The target was a PBS lyase from an unclassified Methanoculleus, possibly a single domain of it: MFIAALDHDEAPYRWGAAEALGRMRDERAVEPLIKRLHDDDWRVRLKAAWSLGQIGDPRALPHLRRLMKDRSEAVADMAGEAVRGIQTRMLRKRKED

The starting binder was an antibody Fv: VH: QVQLQQPGAELVQPGTSVRLSCKASGYTFTDYSMHWVKQRPGQGLEWIGEIYPDDDETNYNEKFKTKATLTVDKSSSTAYMQLSSLTSEDSAVYYCTRFNDLLIAFDYWGQGTLVTVSA VL: DIQMTQSPASLSASVGETVTITCRASGNIRNFLAWYQQKQGKSPQLLVYNANNLADGVPSRFSGSESGTQYSLKINSLQPEDFGSYYCQHLFKLPFTFGSGTKLELK

Computed backbone of the complex, before any changes:
């Protein structure tokens, strides 16, 4: 199962799992993906940020904002995109309510 | 309703330290980072730093990292900023303010504490 | 660090006039920009977030806009309560820097 692969010893399996969960928009993955935002591998952090943006759960927002200071420019930029995506979804829901 | 309560003024002597308080109410304290902002008389706003009350993570503006120390007391929902080795350059109004992660902005501000370092 | 260049530093206007205040970011801030109003002797208050979204309770005569790294706050039909100081702030990468401010005064 892709959620279990987020804890795999090899980084390519972790970032592959992160990407798959984002494509599926699997809400069960939100907390495991938040944990991967602290992964040693920058590509795992990148894919976790992207996936949290796709899932769109606001629980990720404070963690993604912290990630915007990541030493990897690619990760920091992705965190910003993810924040914007979640922000847009949440603000649209407020208007529909 | 969200409130950030700060004492109005502190009169302090050069070379000493002061600890400014910011008591939060009306929201879950650990869900929002707390930020501090300096405003010297007739001057603009300077961001000092932030603290995340849930895990005590801090990040400082380089200009202030040896001047300011941010802490929280979760049990009393209070944020603190200690300013060390005070000089006349530290005379200013200091605001605490809450960061809203949905808005990406400071949505609530304390009334500010005027720190006056005696001449 | 990303710097915010705000202009003008001061502005005199009459009630009923329309004014525009601008900020330019020295780098890409992905529209993570807020505008604050500070009345004399008071703390700042949020007016605009995300460059162009009004905070709750802010009158519709205020509007924010963006073009590239330039951001504008427009106030249509000034009211007496609109005089005071205005600051932009970016909120993308630390440190979160403010513009130098614009003092809006009654002519």
């Amino acid at each position: 199962m892709f959620i279990a692969a987020l804890d795999h010893d090899e980084a390519p399996y972790r970032w592959g799992a992160a990407e798959a969960l984002g494509r599926m928009r699997d809400e069960r993955a939100v907390e495991p993906l938040i944990k991967r935002l602290h992964d040693d591998d920058w590509r795992v952090r990148l894919k976790a940020a992207w996936s949290l943006g796709q899932i769109g759960d606001p629980r990720a927002l404070p963690h993604l904002r912290r990630l915007m200071k990541d030493r990897s420019e690619a990760v920091a930029d992705m965190a910003g995109e993810a924040v914007r995506g979640i922000q847009t979804r949440m603000l649209r829901k407020r208007k529909e309510d | 309703q969200v409130q950030l309560q700060q004492p109005g003024a502190e009169l302090v002597q050069p070379g000493t330290s002061v600890r400014l308080s910011c008591k939060a109410s009306g929201y879950t304290f650990t869900d929002y980072s707390m930020h501090w902002v300096k405003q010297r008389p007739g001057q603009g706003l300077e961001w000092i730093g932030e603290i995340y009350p849930d895990d005590d993570e801090t990040n400082y503006n380089e200009k202030f990292k040896t001047k300011a120390t941010l802490t929280v007391d979760k049990s009393s929902s209070t944020a603190y900023m200690q300013l060390s080795s005070l000089t006349s350059e530290d005379s200013a109004v200091y605001y605490c303010t809450r960061f809203n992660d949905l808005l990406i902005a400071f949505d609530y501000w304390g009334q500010g504490t005027l720190v006056t370092v005696s001449a | 660090d990303i710097q915010m260049t705000q202009s003008p530093a001061s502005l005199s206007a009459s009630v009923g006039e329309t004014v525009t205040i601008t900020c330019r970011a020295s780098g890409n801030i992905r529209n993570f920009l807020a505008w604050y109003q500070q009345k004399q002797g008071k703390s700042p208050q949020l007016l605009v977030y995300n460059a162009n979204n009004l905070a709750d309770g802010v009158p519709s005569r205020f509007s924010g806009s963006e073009s590239g790294t330039q951001y504008s706050l427009k106030i249509n039909s000034l009211q007496p309560e609109d005089f005071g100081s205005y600051y932009c702030q970016h909120l993308f990468k630390l440190p979160f820097t403010f513009g130098s401010g614009t003092k809006l005064e009654l002519k």

The site was a helical surface where basic Arg65, Arg66 and Lys69 lay alongside nonpolar Leu61, Met68 and Val83 and acidic Glu73, Asp77 and Glu81. Heavy CDR2 faced the basic residues, heavy CDR3 reached from Leu61 to Met90, and the light chain made contacts from Met68 to Arg94.

All structures and binding effects described here were computed, not measured. Antibody residues are labelled heavy or light, and unlabelled residues belong to the target. Numbering runs sequentially along each chain.

## Mutant 1

Heavy Phe99His changed a ring that lay against Arg65. Light Lys93Glu reversed a charge paired with Glu73, and light Leu94Ile reshaped a contact with Lys69.

The calculation strongly disfavored this mutant relative to the starting design. Heavy His99 still met Arg65, but neither new light residue held a steady contact. A glutamate near Glu73 was probably repelled.

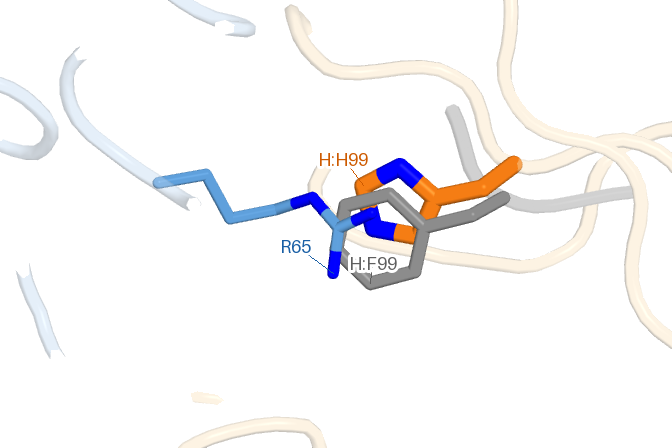
Heavy Phe99His beside Arg65, with the old side chain gray, the new one orange and the target blue. Each close-up shows one of several predicted models, with close polar atoms joined by dashes; a bond that most other predictions lack is treated as absent in the text.

## Mutant 2

Heavy Glu57Asp shortened a partner of Arg66 and Lys69, and heavy Ile104Trp enlarged a residue touching Val83. Light Arg30Ile removed a charge paired with Asp77 and Glu81, while light Leu94Pro altered the Lys69 contact.

The mutant was predicted to improve binding and became the best design so far. Heavy Trp104 spanned Leu61, Arg65, Met68 and Val83, and light Ile30 rested on Gly80, keeping a backbone hydrogen bond to Arg84. The broad indole may have outweighed the lost salt bridges, although no substitution was tested alone.

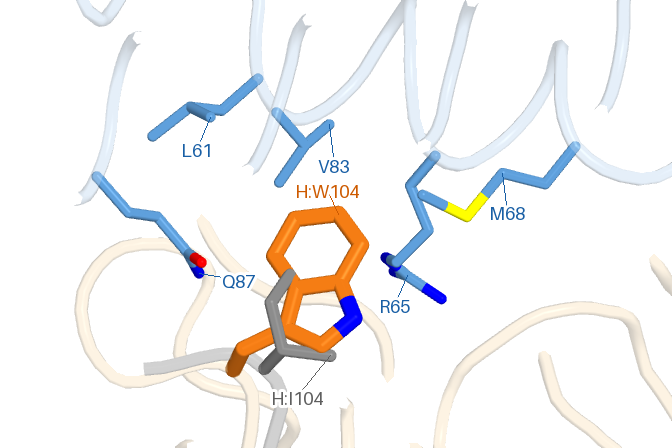
Heavy Ile104Trp among Leu61, Arg65, Met68 and Val83.

## Mutant 3

Four acidic residues changed. Heavy Glu50Gln and heavy Asp101Pro replaced salt-bridge partners of Arg65, and heavy Asp54Glu and heavy Asp55Phe replaced those of Arg66.

The result was far inferior by the score, and its pose could not be reliably modelled. Removing so much negative charge opposite the arginines was a likely cause.

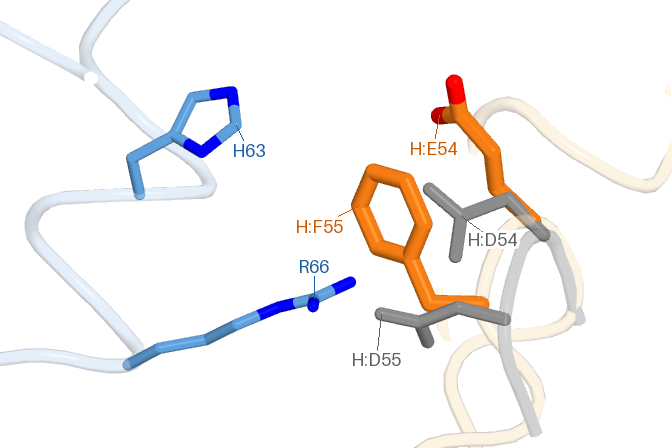
Heavy Asp55Phe and heavy Asp54Glu near His63 and Arg66, overlaid on the earlier pose.

## Mutant 4

Heavy Asp54Glu lengthened a partner of Arg66, and heavy Asp101Asn neutralized a partner of Arg65. Light Phe32Leu removed a ring touching Met68, Gly80, Val83 and Arg84.

This combination outperformed mutant 2 in silico and was carried forward. Heavy Asn101 lay against Leu61 and Pro62, heavy Glu54 lost its salt bridge, and light Leu32 kept only Arg84. However, light Phe92 gained Gly80 and light Phe96 gained Arg65. The smaller leucine perhaps let neighboring rings settle, but the contacts did not clearly explain the gain.

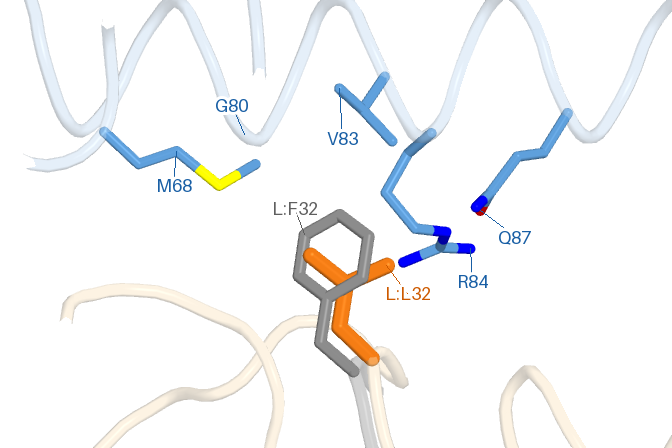
Light Phe32Leu near Met68, Gly80, Val83 and Arg84.

## Mutant 5

Heavy Tyr52Phe removed a hydroxyl from a residue hydrogen-bonded to Arg65, and heavy Asn101Asp restored a charge beside Leu61 and Pro62. Heavy Trp104Met replaced the indole on the nonpolar patch, and light Lys93Tyr replaced a partner of Glu73 and Asp77.

Affinity was expected to fall sharply. Heavy Asp101 regained Arg65, but heavy Met104 missed Leu61, and light Tyr93 offered Asp77 only a hydrogen bond. Poorer packing and lost charge pairing in the light chain may both have contributed.

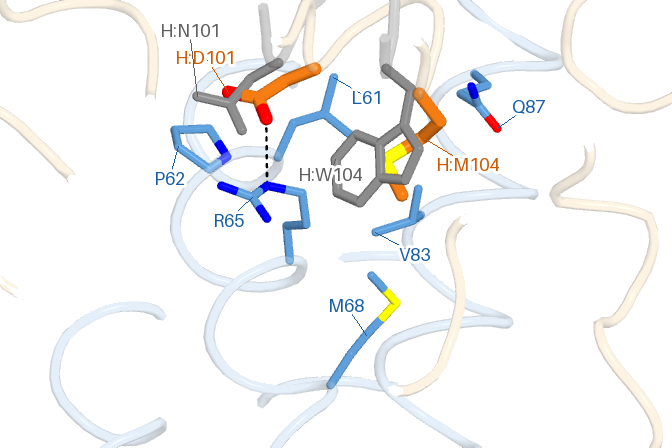
Heavy Trp104Met and heavy Asn101Asp near Leu61, Pro62, Arg65 and Met68.

## Mutant 6

Heavy Tyr52Arg changed a contact with Arg65 and Arg66, and heavy Trp104Tyr changed the ring over Leu61, Met68 and Val83. Light Ile30Met altered a contact with Gly80 and Arg84, and light Asn50Gly removed a side chain hydrogen-bonded to Gln87.

The mutant was predicted to impair binding greatly. Heavy Tyr104 preserved the packing partners and added hydrogen bonds to the target backbone. Likelier liabilities were heavy Arg52, which set a positive charge beside Arg66, and the loss of the light chain's bonds to Arg84 and Gln87.

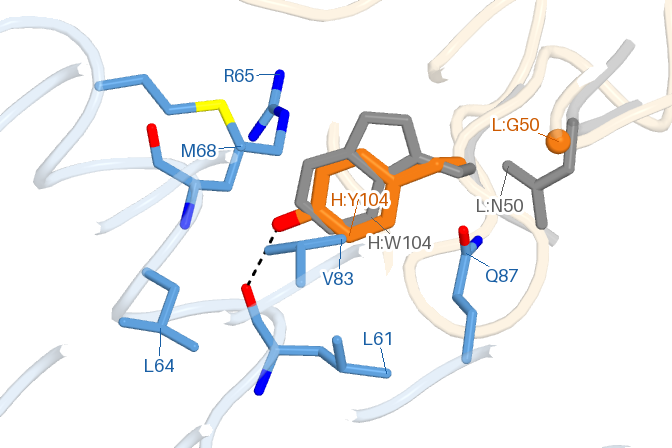
Heavy Trp104Tyr and light Asn50Gly with Leu61, Arg65, Met68 and Gln87.

## Mutant 7

Heavy Thr58Ser changed a residue that grazed Lys69, and heavy Leu102Phe one that grazed Pro58, Leu61 and Met90. Light Leu32Val shortened the side chain against Arg84.

These modest substitutions underperformed badly in silico, leaving no trustworthy pose to explain why. Valine branches next to the backbone and may have fitted light CDR1 poorly.

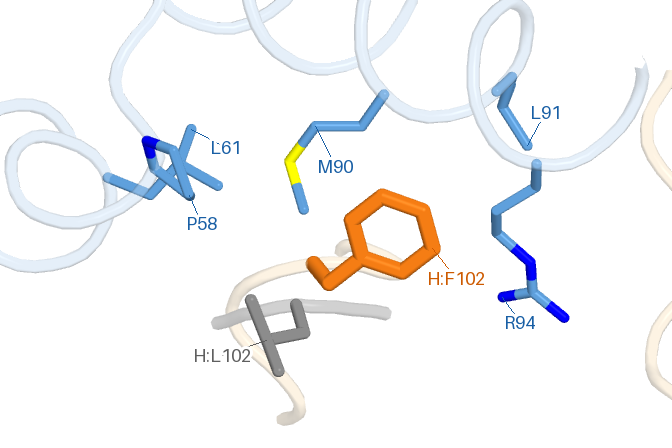
Heavy Leu102Phe near Pro58, Leu61 and Met90.

## Mutant 8

Heavy Asp55His replaced a salt-bridge partner of Arg66. Light Ile30Tyr, light Phe92Asn and light Pro94Ala changed residues that together covered Met68, Lys69, Gly80 and Arg84.

By the score, this mutant was far inferior to the best design so far. The antibody adopted a different pose, with heavy His55 at Arg23 and Arg25 and light Tyr30 on Trp42. Changing several anchors together probably undermined the original arrangement.

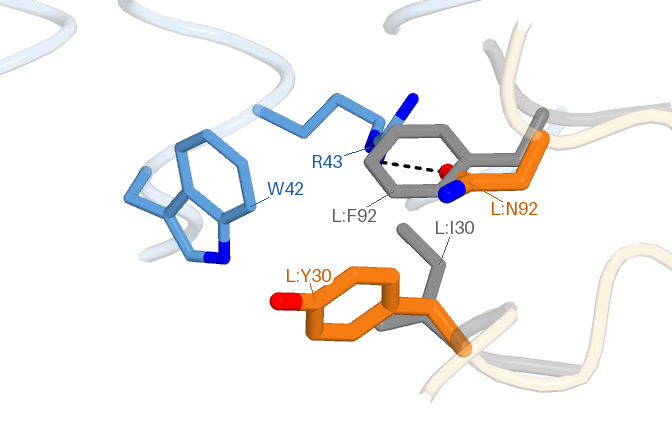
Light Ile30Tyr and light Phe92Asn with Trp42 and Arg43, the old binder overlaid on the new pose.

## Mutant 9

Heavy Ser33Glu changed a residue that skimmed Arg65, and heavy Tyr52Phe one hydrogen-bonded to it. Heavy Asn101Asp, beside Leu61 and Pro62, and light Leu32Phe, beside Arg84, restored starting residues.

The calculation disfavored the combination. Heavy Glu33 formed a salt bridge with Arg65, but heavy Asp101 did not. Light Phe32 recovered its contacts while light Ile30 and light Phe92 lost packing, suggesting that the ring competed with its neighbors.

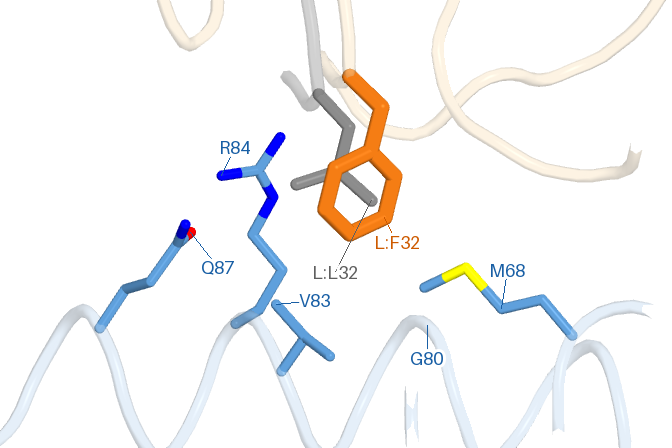
Light Leu32Phe among Met68, Gly80, Val83 and Arg84.

## Mutant 10

Heavy Phe99Glu replaced the ring against Arg65, and light Ile30Glu the side chain on Gly80 and Arg84. Light Tyr49Asp changed a framework residue in faint contact with Arg94.

The added acids were expected to reduce affinity severely, and the pose was uncertain. Nearby arginines apparently could not compensate for lost packing, and Glu81 may have repelled light Glu30.

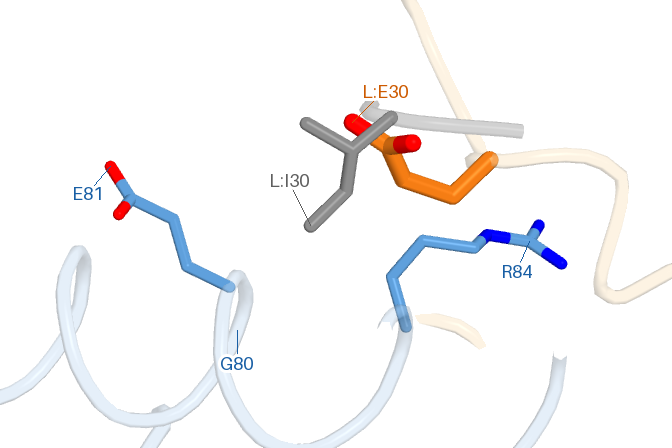
Light Ile30Glu beside Gly80, Glu81 and Arg84.

## Mutant 11

Heavy Glu50Tyr removed a charge paired with Arg65, and light Leu32Ile reshaped the Arg84 contact. Heavy Trp104Ser and light Phe92Gly removed rings that both touched Met68.

This mutant was strongly disfavored by the calculation, with no dependable placement on the target. Serine and glycine presumably left the nonpolar patch uncovered.

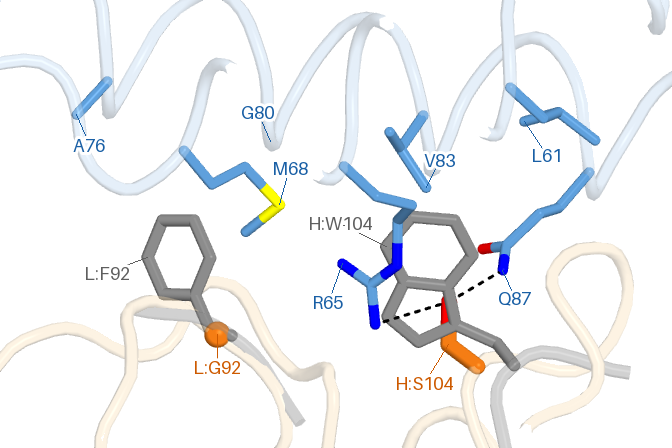
Heavy Trp104Ser and light Phe92Gly around Leu61, Met68, Gly80 and Val83.

## Mutant 12

Heavy Ser33Asp put an acid at the edge of Arg65, while heavy Tyr52Phe changed that arginine's hydrogen-bond partner. Heavy Pro53Leu altered a residue with no stable contact, and light Asn50Ile one hydrogen-bonded to Gln87.

Superior to mutant 4 by the score, this became the best design so far. Heavy Asp33 paired with Arg65, and heavy Glu54 now paired with Arg66. Heavy Phe52 stayed against Arg66, and light Ile50 rested on Gln87. Salt bridges to Lys69 and Glu73 disappeared, so pairing with the arginines perhaps mattered more. Heavy Leu53 made no steady contact, so any effect was probably indirect.

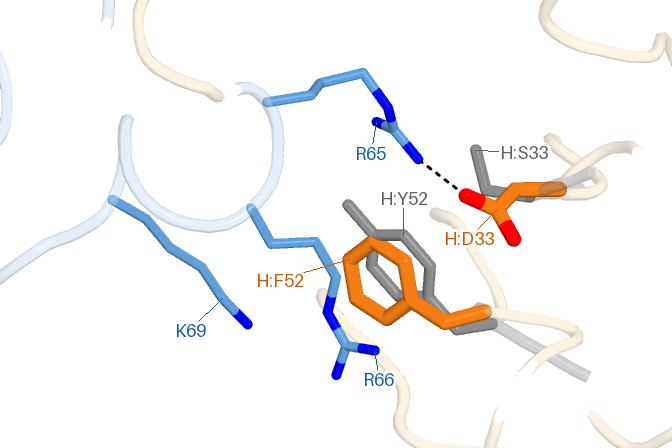
Heavy Tyr52Phe and heavy Ser33Asp with Arg65, Arg66 and Lys69.

## Mutant 13

Heavy Asp33Gly, heavy Phe99Leu and heavy Trp104Leu all shrank side chains contacting Arg65. Light Tyr49Ile replaced a hydrogen-bond partner of Arg94.

Together they were predicted to impair binding. Both leucines still touched Arg65, but heavy Leu104 missed Leu61, Met68 and Val83, and heavy Gly33 could form no salt bridge. New contacts from heavy Leu102 to Leu61 and Gln87 may have cushioned the loss.

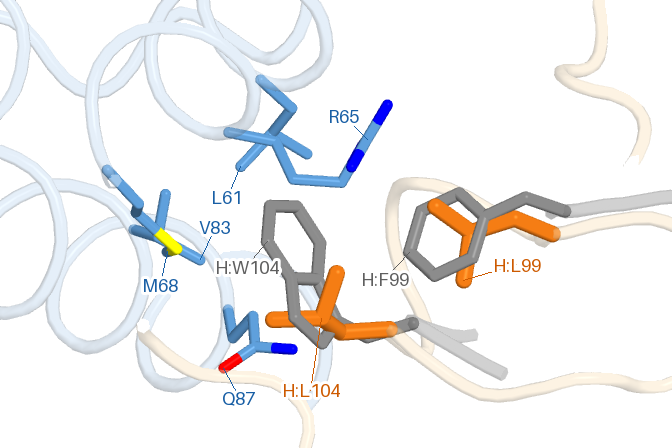
Heavy Trp104Leu and heavy Phe99Leu near Leu61, Arg65, Met68 and Val83.

## Mutant 14

Heavy Phe52Trp enlarged the ring on Arg66, and heavy Asp57Asn neutralized an acid now paired with it. Light Tyr49Ser shortened the partner of Arg94, and light Lys93Arg changed that of Asp77.

In silico, the mutant underperformed by a wide margin. Heavy Trp52 kept its contact, but heavy Asn57 and light Ser49 lost theirs. Light Arg93 bonded to the Met68 backbone instead of Asp77, so conserving the charge had not conserved the salt bridge. The combined polar losses were a plausible cause.

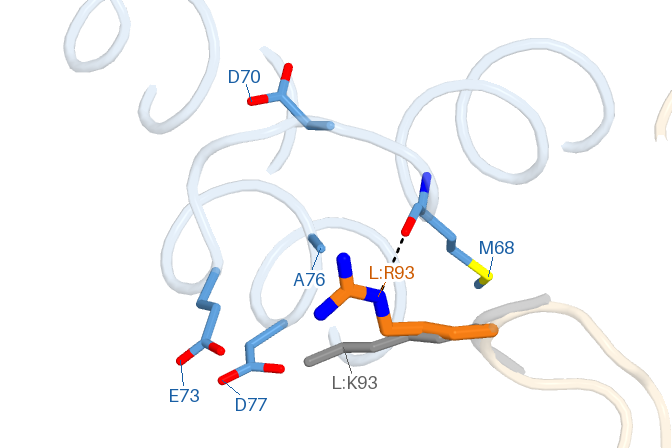
Light Lys93Arg near Met68, Ala76 and Asp77.

## Mutant 15

Heavy Asp57Asn again neutralized a partner of Arg66, and heavy Asn101Ile changed the Pro62 contact. Light Leu32Val altered the residue on Arg84, and light Leu91Ser one that brushed Met68.

The calculation heavily disfavored this set and gave no reliable pose. The lost charge and branching near the backbone were possible causes that could not be separated.

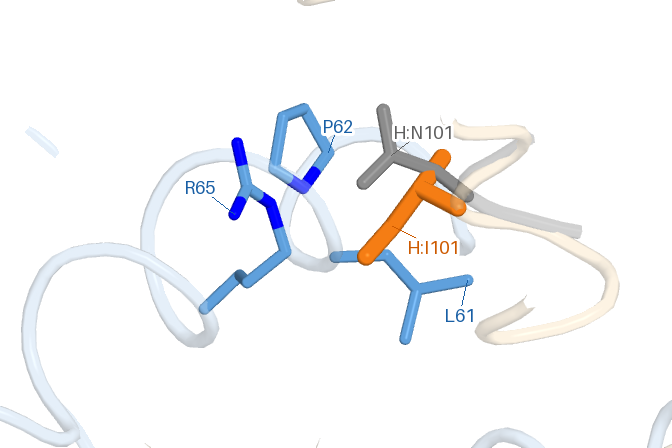
Heavy Asn101Ile near Leu61, Pro62 and Arg65, overlaid on the earlier pose.

## Mutant 16

Heavy Asp55Ser removed an acid paired with Arg66, and heavy Phe99Ser the ring against Arg65. Heavy Asn101Asp and light Leu32Ile changed contacts with Pro62 and Arg84, respectively.

A large reduction in affinity was expected, and the binding geometry remained unresolved. The serines probably deprived both Arg65 and Arg66 of support that the added aspartate could not replace.

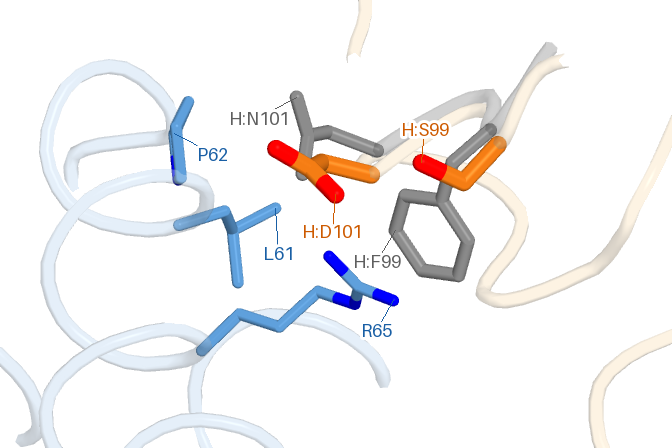
Heavy Asn101Asp and heavy Phe99Ser beside Leu61, Pro62 and Arg65.

## Mutant 17

Heavy Asn101Leu and heavy Leu102Phe changed residues resting on Pro62 and Met90. Light Lys93Val replaced a side chain that touched Ala76 and paired with Asp77.

This more hydrophobic mutant was inferior by the score. Heavy Leu101 gained Leu61 as heavy Trp104 lost it, and heavy Phe102 simply kept Met90. With little net gain in packing, the missing Asp77 salt bridge may have tipped the balance.

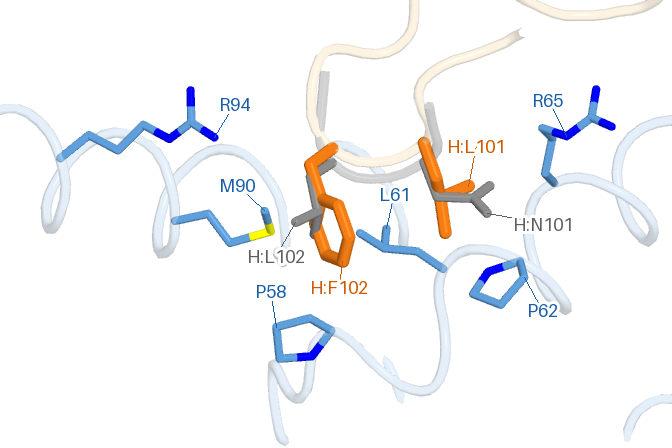
Heavy Asn101Leu and heavy Leu102Phe near Leu61, Pro62 and Met90.

## Mutant 18

Heavy Asn59Tyr changed a contact with Lys69, and light Leu32Thr one with Arg84. Light Asp56Trp altered a residue lacking steady contact, and light Phe96Asp one just within reach of Arg65.

These substitutions were predicted to impair binding markedly. Light Asp96 gained a salt bridge to Arg65, but heavy Asp33 lost its own, and light Thr32 disengaged from Arg84. The new acid seemingly displaced an existing partner.

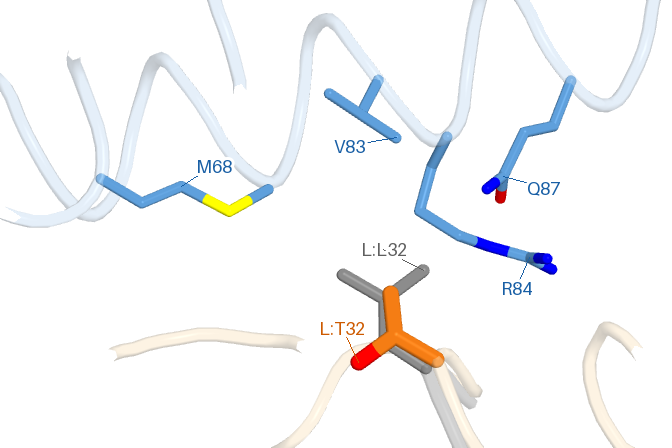
Light Leu32Thr near Met68, Val83 and Arg84.

## What the predictions favored

Mutant 12 was the best overall, combining its substitutions with those of mutants 2 and 4. It was far superior to the starting design by the score, and its interface was modelled with confidence.

Its sequence was: VH: QVQLQQPGAELVQPGTSVRLSCKASGYTFTDYDMHWVKQRPGQGLEWIGEIFLEDDDTNYNEKFKTKATLTVDKSSSTAYMQLSSLTSEDSAVYYCTRFNNLLWAFDYWGQGTLVTVSA VL: DIQMTQSPASLSASVGETVTITCRASGNIINLLAWYQQKQGKSPQLLVYIANNLADGVPSRFSGSESGTQYSLKINSLQPEDFGSYYCQHLFKPPFTFGSGTKLELK

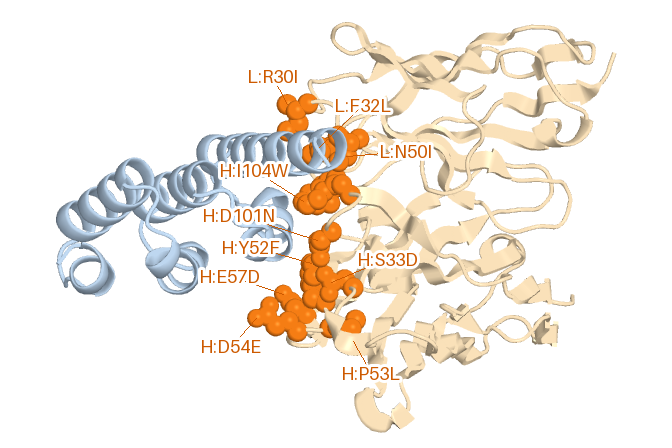
The final complex, with the target pale blue, the binder pale orange and side chains that differ from the start as orange spheres.

The predictions favored surrounding Arg65 and Arg66 with acids and aromatic rings. Heavy Asp33, heavy Glu50 and heavy Phe99 served Arg65, while heavy Glu54, heavy Asp55, heavy Asp57 and heavy Phe52 served Arg66. They also favored a large aromatic, heavy Trp104, across Leu61, Met68 and Val83, with neutral heavy Asn101 beside Pro62.

Elsewhere, the preferred contacts were mostly nonpolar: light Ile30 and light Leu32 at Arg84, light Ile50 at Gln87, and light Phe92 over Met68 and Gly80. Light Lys93 and light Tyr49 added polar links to Asp77 and Arg94.

The predictions argued against stripping acids from heavy CDR2, placing a positive charge beside Arg66, shrinking the central rings, replacing light Lys93, or putting valine, isoleucine or threonine at light position 32. Because every mutant carried several substitutions, these preferences were inferences from combinations rather than effects of single residues.